Side-chain changes in a minibinder against a Sourvirus DUF3310 protein

The starting design is an 83-residue minibinder, modelled with its first and third helices lying against a DUF3310 domain-containing protein from an unclassified Sourvirus.

Target sequence: MSEPDHDPVNHPRHYTAHPSGVEAIEVTRLLPFDIGNAVKYVWRADLKNGTQDYDKALWYLDDALAFMPGPDPRPQAFLMTYLSLGQLTRLLAKVVDHEPKPDHRIFYRHIAAGDIVRARVLVESIVGDPDA

Starting design: MERIFMIIVLEAILESLEYVIAQPKLPEDDRKKVEKLRDWVRDVLENIDNYSNEELEKAFDEIIPQMEGLKKMILNFFKKYPQ

Folding the sequences together gives this model.
Amino acid sequence: MSEPDHDPVNHPRHYTAHPSGVEAIEVTRLLPFDIGNAVKYVWRADLKNGTQDYDKALWYLDDALAFMPGPDPRPQAFLMTYLSLGQLTRLLAKVVDHEPKPDHRIFYRHIAAGDIVRARVLVESIVGDPDA
Amino acid sequence: MERIFMIIVLEAILESLEYVIAQPKLPEDDRKKVEKLRDWVRDVLENIDNYSNEELEKAFDEIIPQMEGLKKMILNFFKKYPQ
């Protein structure tokens, strides 16, 4: 059964399946709230629609980082928040394999590695680079 | 599976395992289990040029469940000794 193209109330465009066939919820349900929301907004982001989705992703990445200890939170984030590592890495590998946007591929690799600092830097660079 | 994806994840696993190993209150039996996986991951990364993509993916698929198998012990340790 196909979804209607023009039903934004019942089928918002941000729920459209990724070219990999993976749905955003399959990934985000395996992540902590803030990190999952950042992924959700990168997932639906397209600069043709402005930067607001990337701006929302930045907010969530900043919120996640504010509650992480130390100047390099990667080991603790990876150990304490990525409890379904097998499922998460398989899903993200598939997403990356079929992701046409190079900057989104880099983002998802950083998420898979728990590198929230580099993920944030990447999203910020997308917003600040008119050639992105 | 992309080679760079596997390498980045393995590097994160290595750094996380080294962080756990460095914890002074970690029981020695638990430390040895973590060190065993750390040694394996480190050996793969140090010898990465000797791995084809297929060989790396096989190692990756074996390492991930081993990391998952340590997760309960690691989580319980950090509940007991928060940062």

The first helix runs from the target's A93 and R109 past its F78 to its P75, while the third meets the target around M80 and L85. All structures and binding effects described here are computed, not measured, and may be mistaken. Each design alters the incumbent, meaning the best design so far, and changes always refer to binder residues.

The first design is Y19->E + E68->R. Y19 rests on the target's P75, and E68 lies against its S84 and L85, hydrogen bonding to the L85 backbone. Engagement with the target likely fades sharply. E19 gains a salt bridge to the target's R74, but R68 only grazes L85 and G86, so the new charge pair apparently cannot offset what is given up.

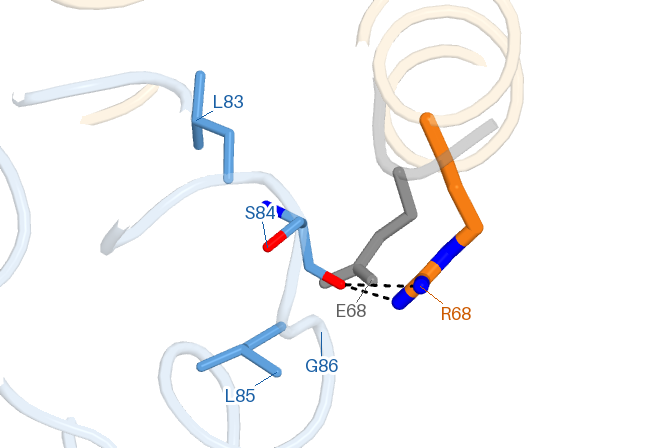
E68->R beside target residues L83 to G86, with the old side chain gray, the new one orange and the target's residues blue. Throughout, dashed lines are the polar contacts of just the one model drawn; the discussion ignores those that don't recur across predictions.

In V9->L + I64->A, the valine touches the target's T89 and A112, and the isoleucine its L85. Predicted binding strength seems far lower than for the incumbent. L9 sits against the target's A112 and A113, A64 hardly reaches the target, and the binder's F5 loses target T89. Thinner hydrophobic packing is a plausible cause.

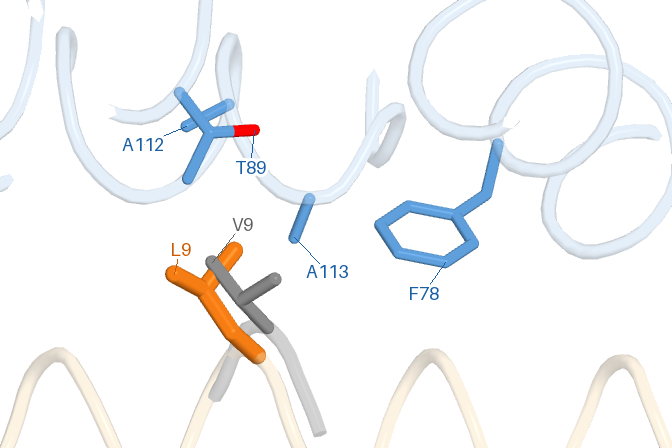
V9->L with the target's F78, T89, A112 and A113.

I13->E + E15->H replaces an isoleucine lying on the target's F78 and a glutamate that pairs with its R74 near the acidic D72. The predicted outcome is a greatly destabilized complex. H15 rests on R74, while E13 leaves F78 for the target's L85. A carboxylate among such nonpolar residues is probably costly, since it sheds water without finding a partner.

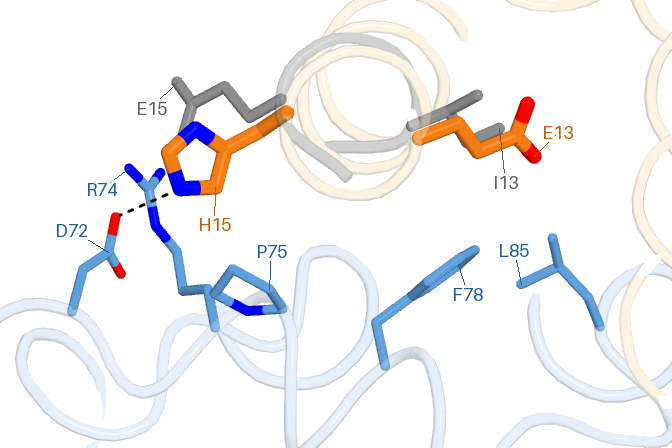
E15->H + I13->E with the target's D72, R74, F78 and L85.

E68->W + Q83->T alters the glutamate bonded to the target's L85 backbone and a loop residue with no steady target contact. Modelled binding comes out weaker than for the incumbent. W68 lies on the target's L83 and S84, and T83 stays uninvolved. The added bulk may not repay the lost hydrogen bond.

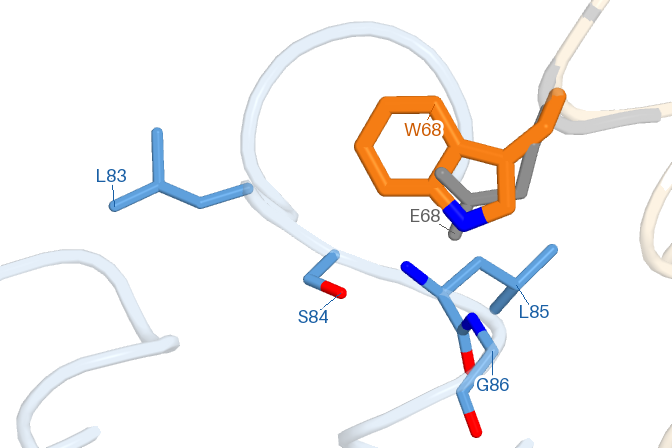
E68->W with target residues L83 to G86.

Next comes F5->Y + E68->R + K71->R. F5 nestles among the target's T89, L92, A93, V96, R109 and A112, E68 meets its S84 and L85, and K71 brushes its L83. The combination probably impairs binding, according to the prediction. Y5 hydrogen bonds to the target backbone at T89 and A93, and R71 does so at L83, but Y5 loses R109 and R68 loses the bond to L85. New hydrogen bonds alone do not ensure a gain.

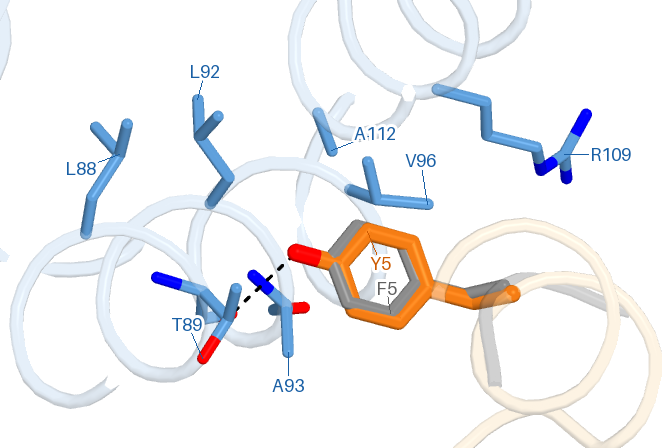
F5->Y among the target's T89, L92, A93, V96, R109 and A112.

In A12->I + F78->W, the alanine sits against the target's F78 and A113, while the binder's own F78 skims the target's L79 and M80. Compared with the incumbent, the pair produces much looser predicted binding. I12 adds contact with the target's R74 and W78 settles on L79 and M80, yet the binder's V9 and E68 each lose a contact. The larger side chains may wedge the surfaces apart.

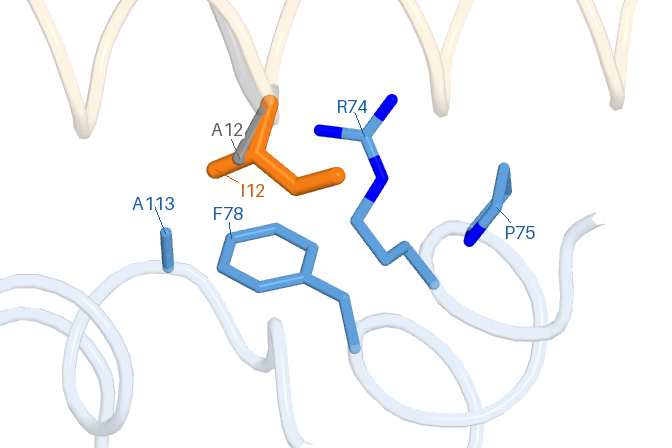
A12->I with the target's R74, P75, F78 and A113.

A12->L + F78->M revisits the same two binder residues, one snug against the target and one at its fringe. Engagement likely falls away steeply. No reliable binding arrangement emerges, so new contacts cannot be read, but crowding at position 12 would explain both this design and the previous one.

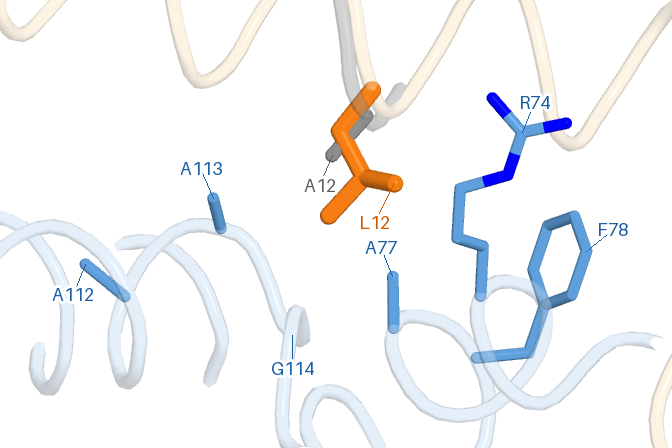
A12->L with the target's R74, F78, A112 and A113.

In E2->D + L70->K + K71->R, E2 forms a salt bridge with the target's R109 near its D97, L70 has no lasting contact, and K71 brushes target L83. Predicted binding strength seems higher, and this design becomes the incumbent. D2 keeps the salt bridge, touches the target's V96 and makes a backbone hydrogen bond to D97, while K70 remains clear of the target. R71 hydrogen bonds to the target backbone at L79, M80 and Y82. Arginine's several donors suit backbone carbonyls, although the credit cannot be divided among the changes.

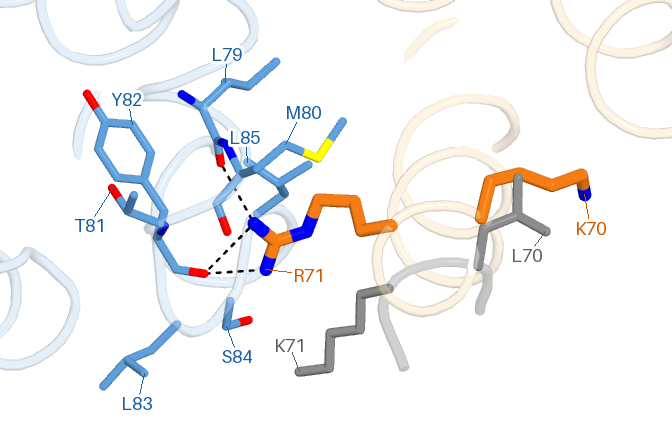
K71->R + L70->K with target residues L79 to L85.

D61->E + M67->K alters an aspartate paired with the target's R90 and a methionine lying on its M80 and L85. The computed outcome is a far less stable complex. E61 preserves the salt bridge, but K67 makes no steady contact and the binder shifts. A charged lysine presumably cannot stand in for methionine on this nonpolar surface.

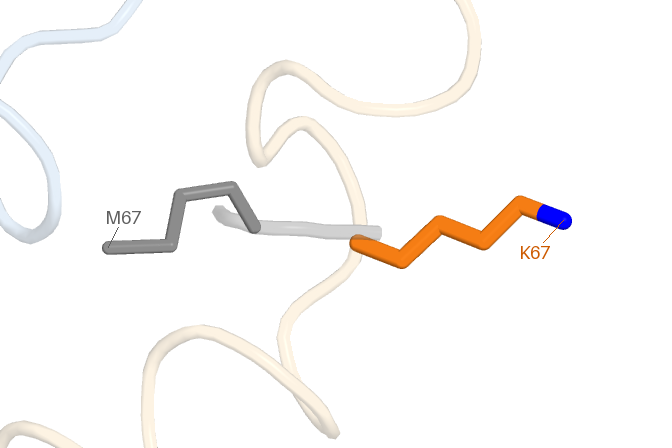
M67->K, with the old binder laid onto the new pose and no target residue near enough to draw.

M1->E + R71->S removes a methionine resting on the target's A93 and the arginine bonded to its backbone. Binding comes out much weaker in the model. E1 pairs with the target's R109 but lies near the like-charged D97, the binder's D2 loses its own bridge to R109, and the pose moves. S71 merely touches target Y82, probably being too short to reproduce the hydrogen bonds.

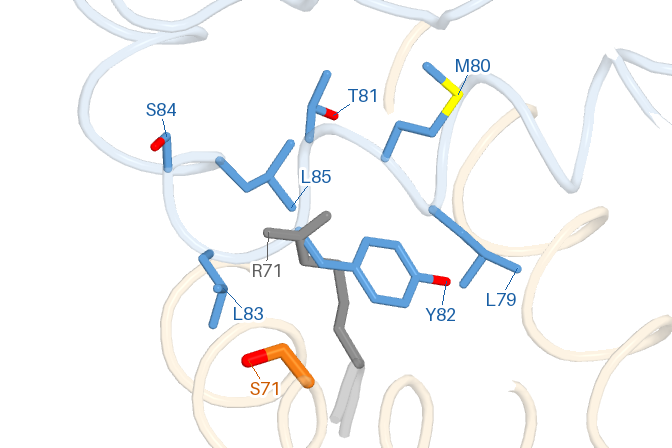
R71->S with target residues L79 to L85.

In M1->H + Y19->E, M1 again starts on the target's A93, while Y19 now lies against its R74 and Q76. The pair is predicted to impair binding severely. H1 retains A93, but E19 scarcely reaches Q76, and the binder's I64 and R71 both lose target L85. Both designs with glutamate at position 19 fare badly, suggesting that it replaces the ring poorly.

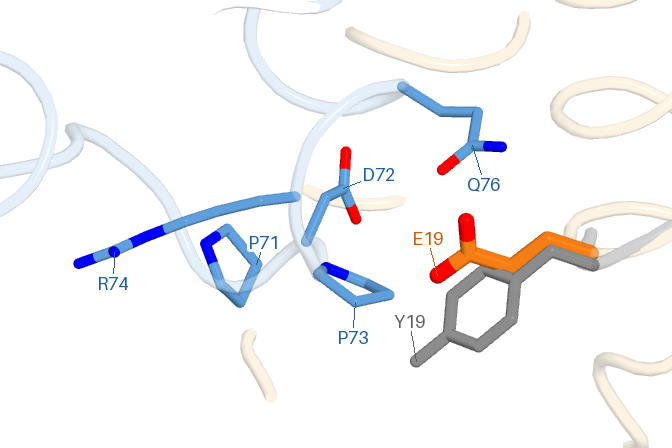
Y19->E with the target's D72, R74 and Q76.

F5->N + A12->M replaces the ring lodged by the target's L92 and A93 and the alanine facing its A113. Relative to the incumbent, it produces far looser predicted binding. The model finds no dependable placement. Asparagine would underfill a nonpolar pocket and methionine would crowd a tight spot, and either might suffice.

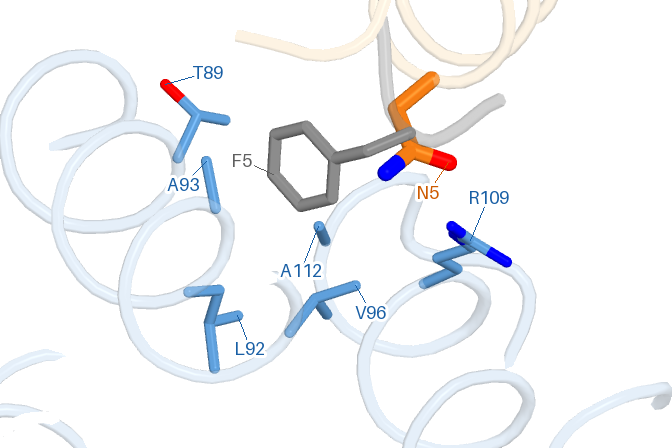
F5->N with the target's T89, L92, A93, V96, R109 and A112.

A12->W + L75->V changes that alanine together with a leucine touching the target's M80. Engagement likely weakens drastically, and the binder's position is again uncertain. Every enlargement of A12 has now accompanied a large loss, pointing to a lack of room, although none is tested alone.

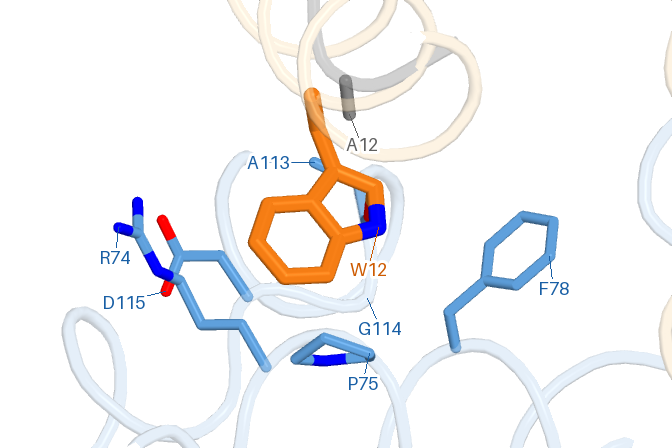
A12->W with the target's R74, P75, F78 and A113.

In I8->T + E15->H, I8 leans on the target's R109, and E15 by now only grazes its P75. Binding strength seems higher in the prediction, and both changes pass into a new incumbent. T8 keeps R109, H15 rests on the target's R74, and the binder's V9 and A12 gain contact with target F78, suggesting a better-seated helix. Since H15 is acceptable here, suspicion for the earlier I13->E + E15->H loss falls on E13.

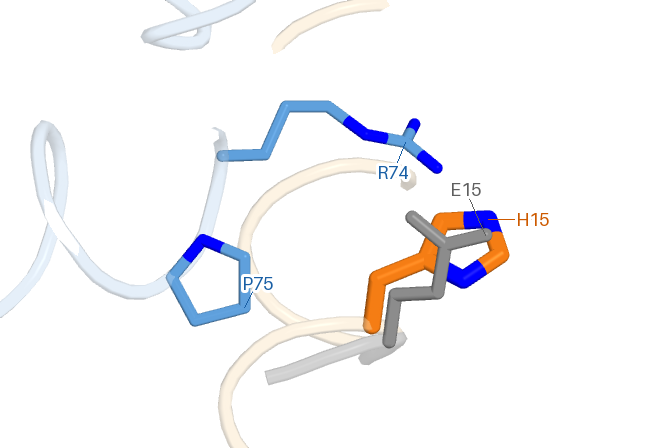
E15->H with the target's R74 and P75.

F5->Y + Y19->L alters the ring in the pocket between the target's T89 and A112, and the tyrosine on its P75. The predicted outcome is a destabilized complex. Both residues keep their partners, and Y5 again hydrogen bonds to the backbone of T89 and A93, so the contacts do not explain the loss. Burying a hydroxyl may cost more than those bonds return.

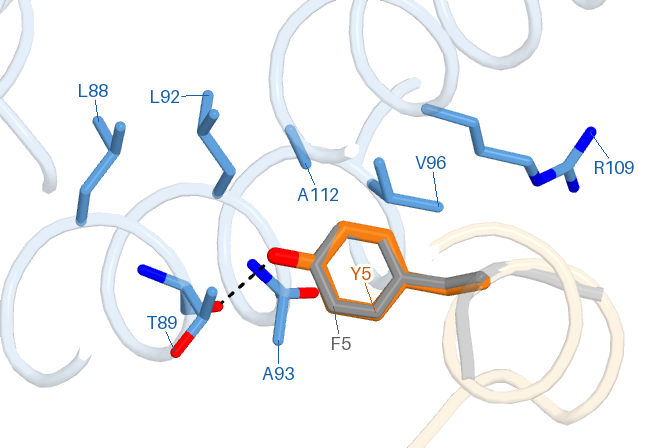
F5->Y with the target's T89, L92, A93, V96, R109 and A112.

In Y19->F + V20->W + F78->L, the three binder residues respectively rest on the target's P75, skim its L79 and touch its M80. Predicted binding comes out about equal, and the incumbent stays. F19 holds P75 and W20 spreads over the target's P75, F78 and L79, but the binder's L78 makes little contact and its S16 loses L79. Gains and losses may cancel.

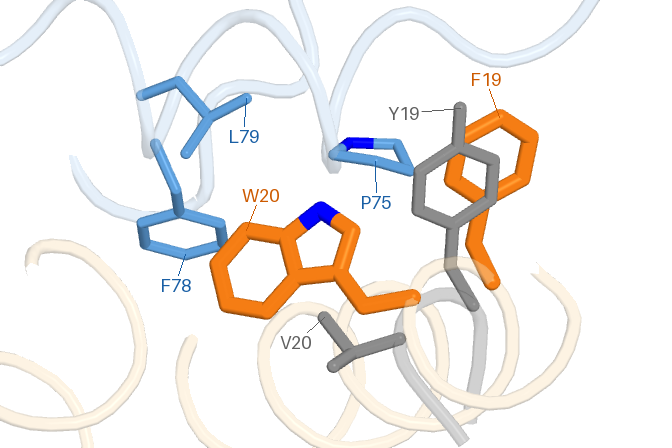
V20->W + Y19->F with the target's P75, F78 and L79.

M67->A + E68->K replaces a methionine on the target's F78 and L85 and a glutamate bonded to its backbone at L85 and G86. The pair probably impairs binding greatly in the model. Neither new residue holds a steady contact, and the binder moves, as it did with K67. The third helix appears to lose its footing.

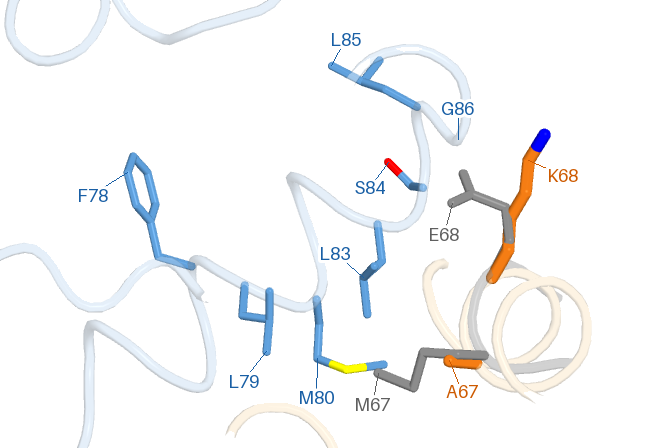
E68->K + M67->A with the target's F78, L85 and G86.

In F5->W + S16->Q + I64->F, F5 occupies its pocket, S16 touches the target's L79, and I64 brushes its G86 and T89. Against the incumbent, these changes produce much looser computed binding. No trustworthy pose is found. Tryptophan may overfill the pocket, but the other changes could equally be responsible.

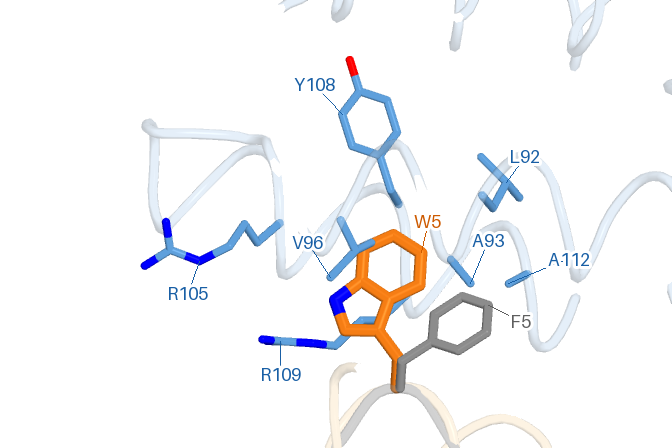
F5->W, laid onto the earlier design's pose, with the target's L92, A93, V96, R109 and A112.

I4->E + S16->F changes an isoleucine on the target's R109 and the serine beside its L79. Engagement with the target likely intensifies, and this design takes over as incumbent. E4 still lies against R109, while F16 reaches the target's P75, F78, L79 and Y82, and the binder's M67 also gains Y82. The ring plausibly fills a hydrophobic hollow that serine left open, though E4 may contribute.

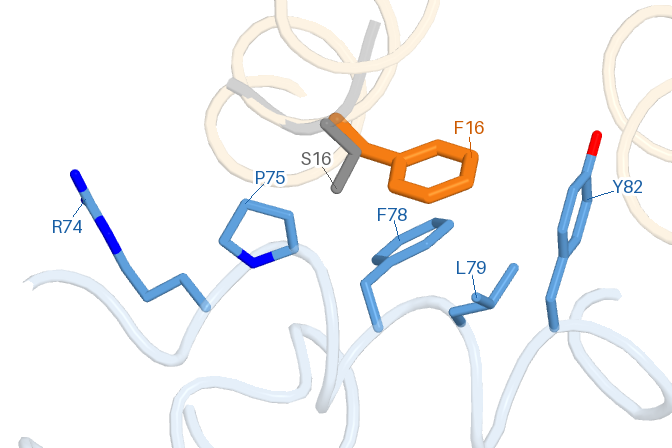
S16->F with the target's P75, F78, L79 and Y82.

This last design is the best overall, with a confidently modelled interface and far better predicted binding than the start. It carries E2->D + I4->E + I8->T + E15->H + S16->F + L70->K + K71->R.

Final design: MDREFMITVLEAILHFLEYVIAQPKLPEDDRKKVEKLRDWVRDVLENIDNYSNEELEKAFDEIIPQMEGKRKMILNFFKKYPQ

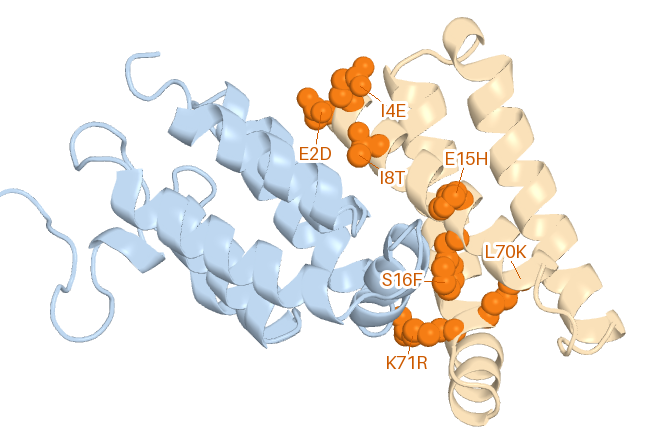
The final complex, with the target pale blue, the binder pale orange and side chains that differ from the start as orange spheres.

Because changes always come in groups, the preferences at single positions remain inferences. On the binder's first helix, the predictions favor phenylalanine at 5, in the pocket around the target's L92 and V96, and at 16, against its P75, F78, L79 and Y82. Between them they favor valine at 9, a small alanine at 12 and a nonpolar isoleucine at 13. At the edges, aspartate at 2 pairs with the target's R109, histidine at 15 hydrogen bonds to its D72 and R74, and an aromatic ring at 19 covers its P75.

On the third helix, the predictions favor isoleucine at 64 and methionine at 67 against the target's L85, with glutamate at 68 and arginine at 71 bonding to the target backbone. They argue against enlarging position 12, putting tyrosine, tryptophan or asparagine at 5, placing glutamate at 13 or 19, replacing M67 or E68, and shortening R71 to serine.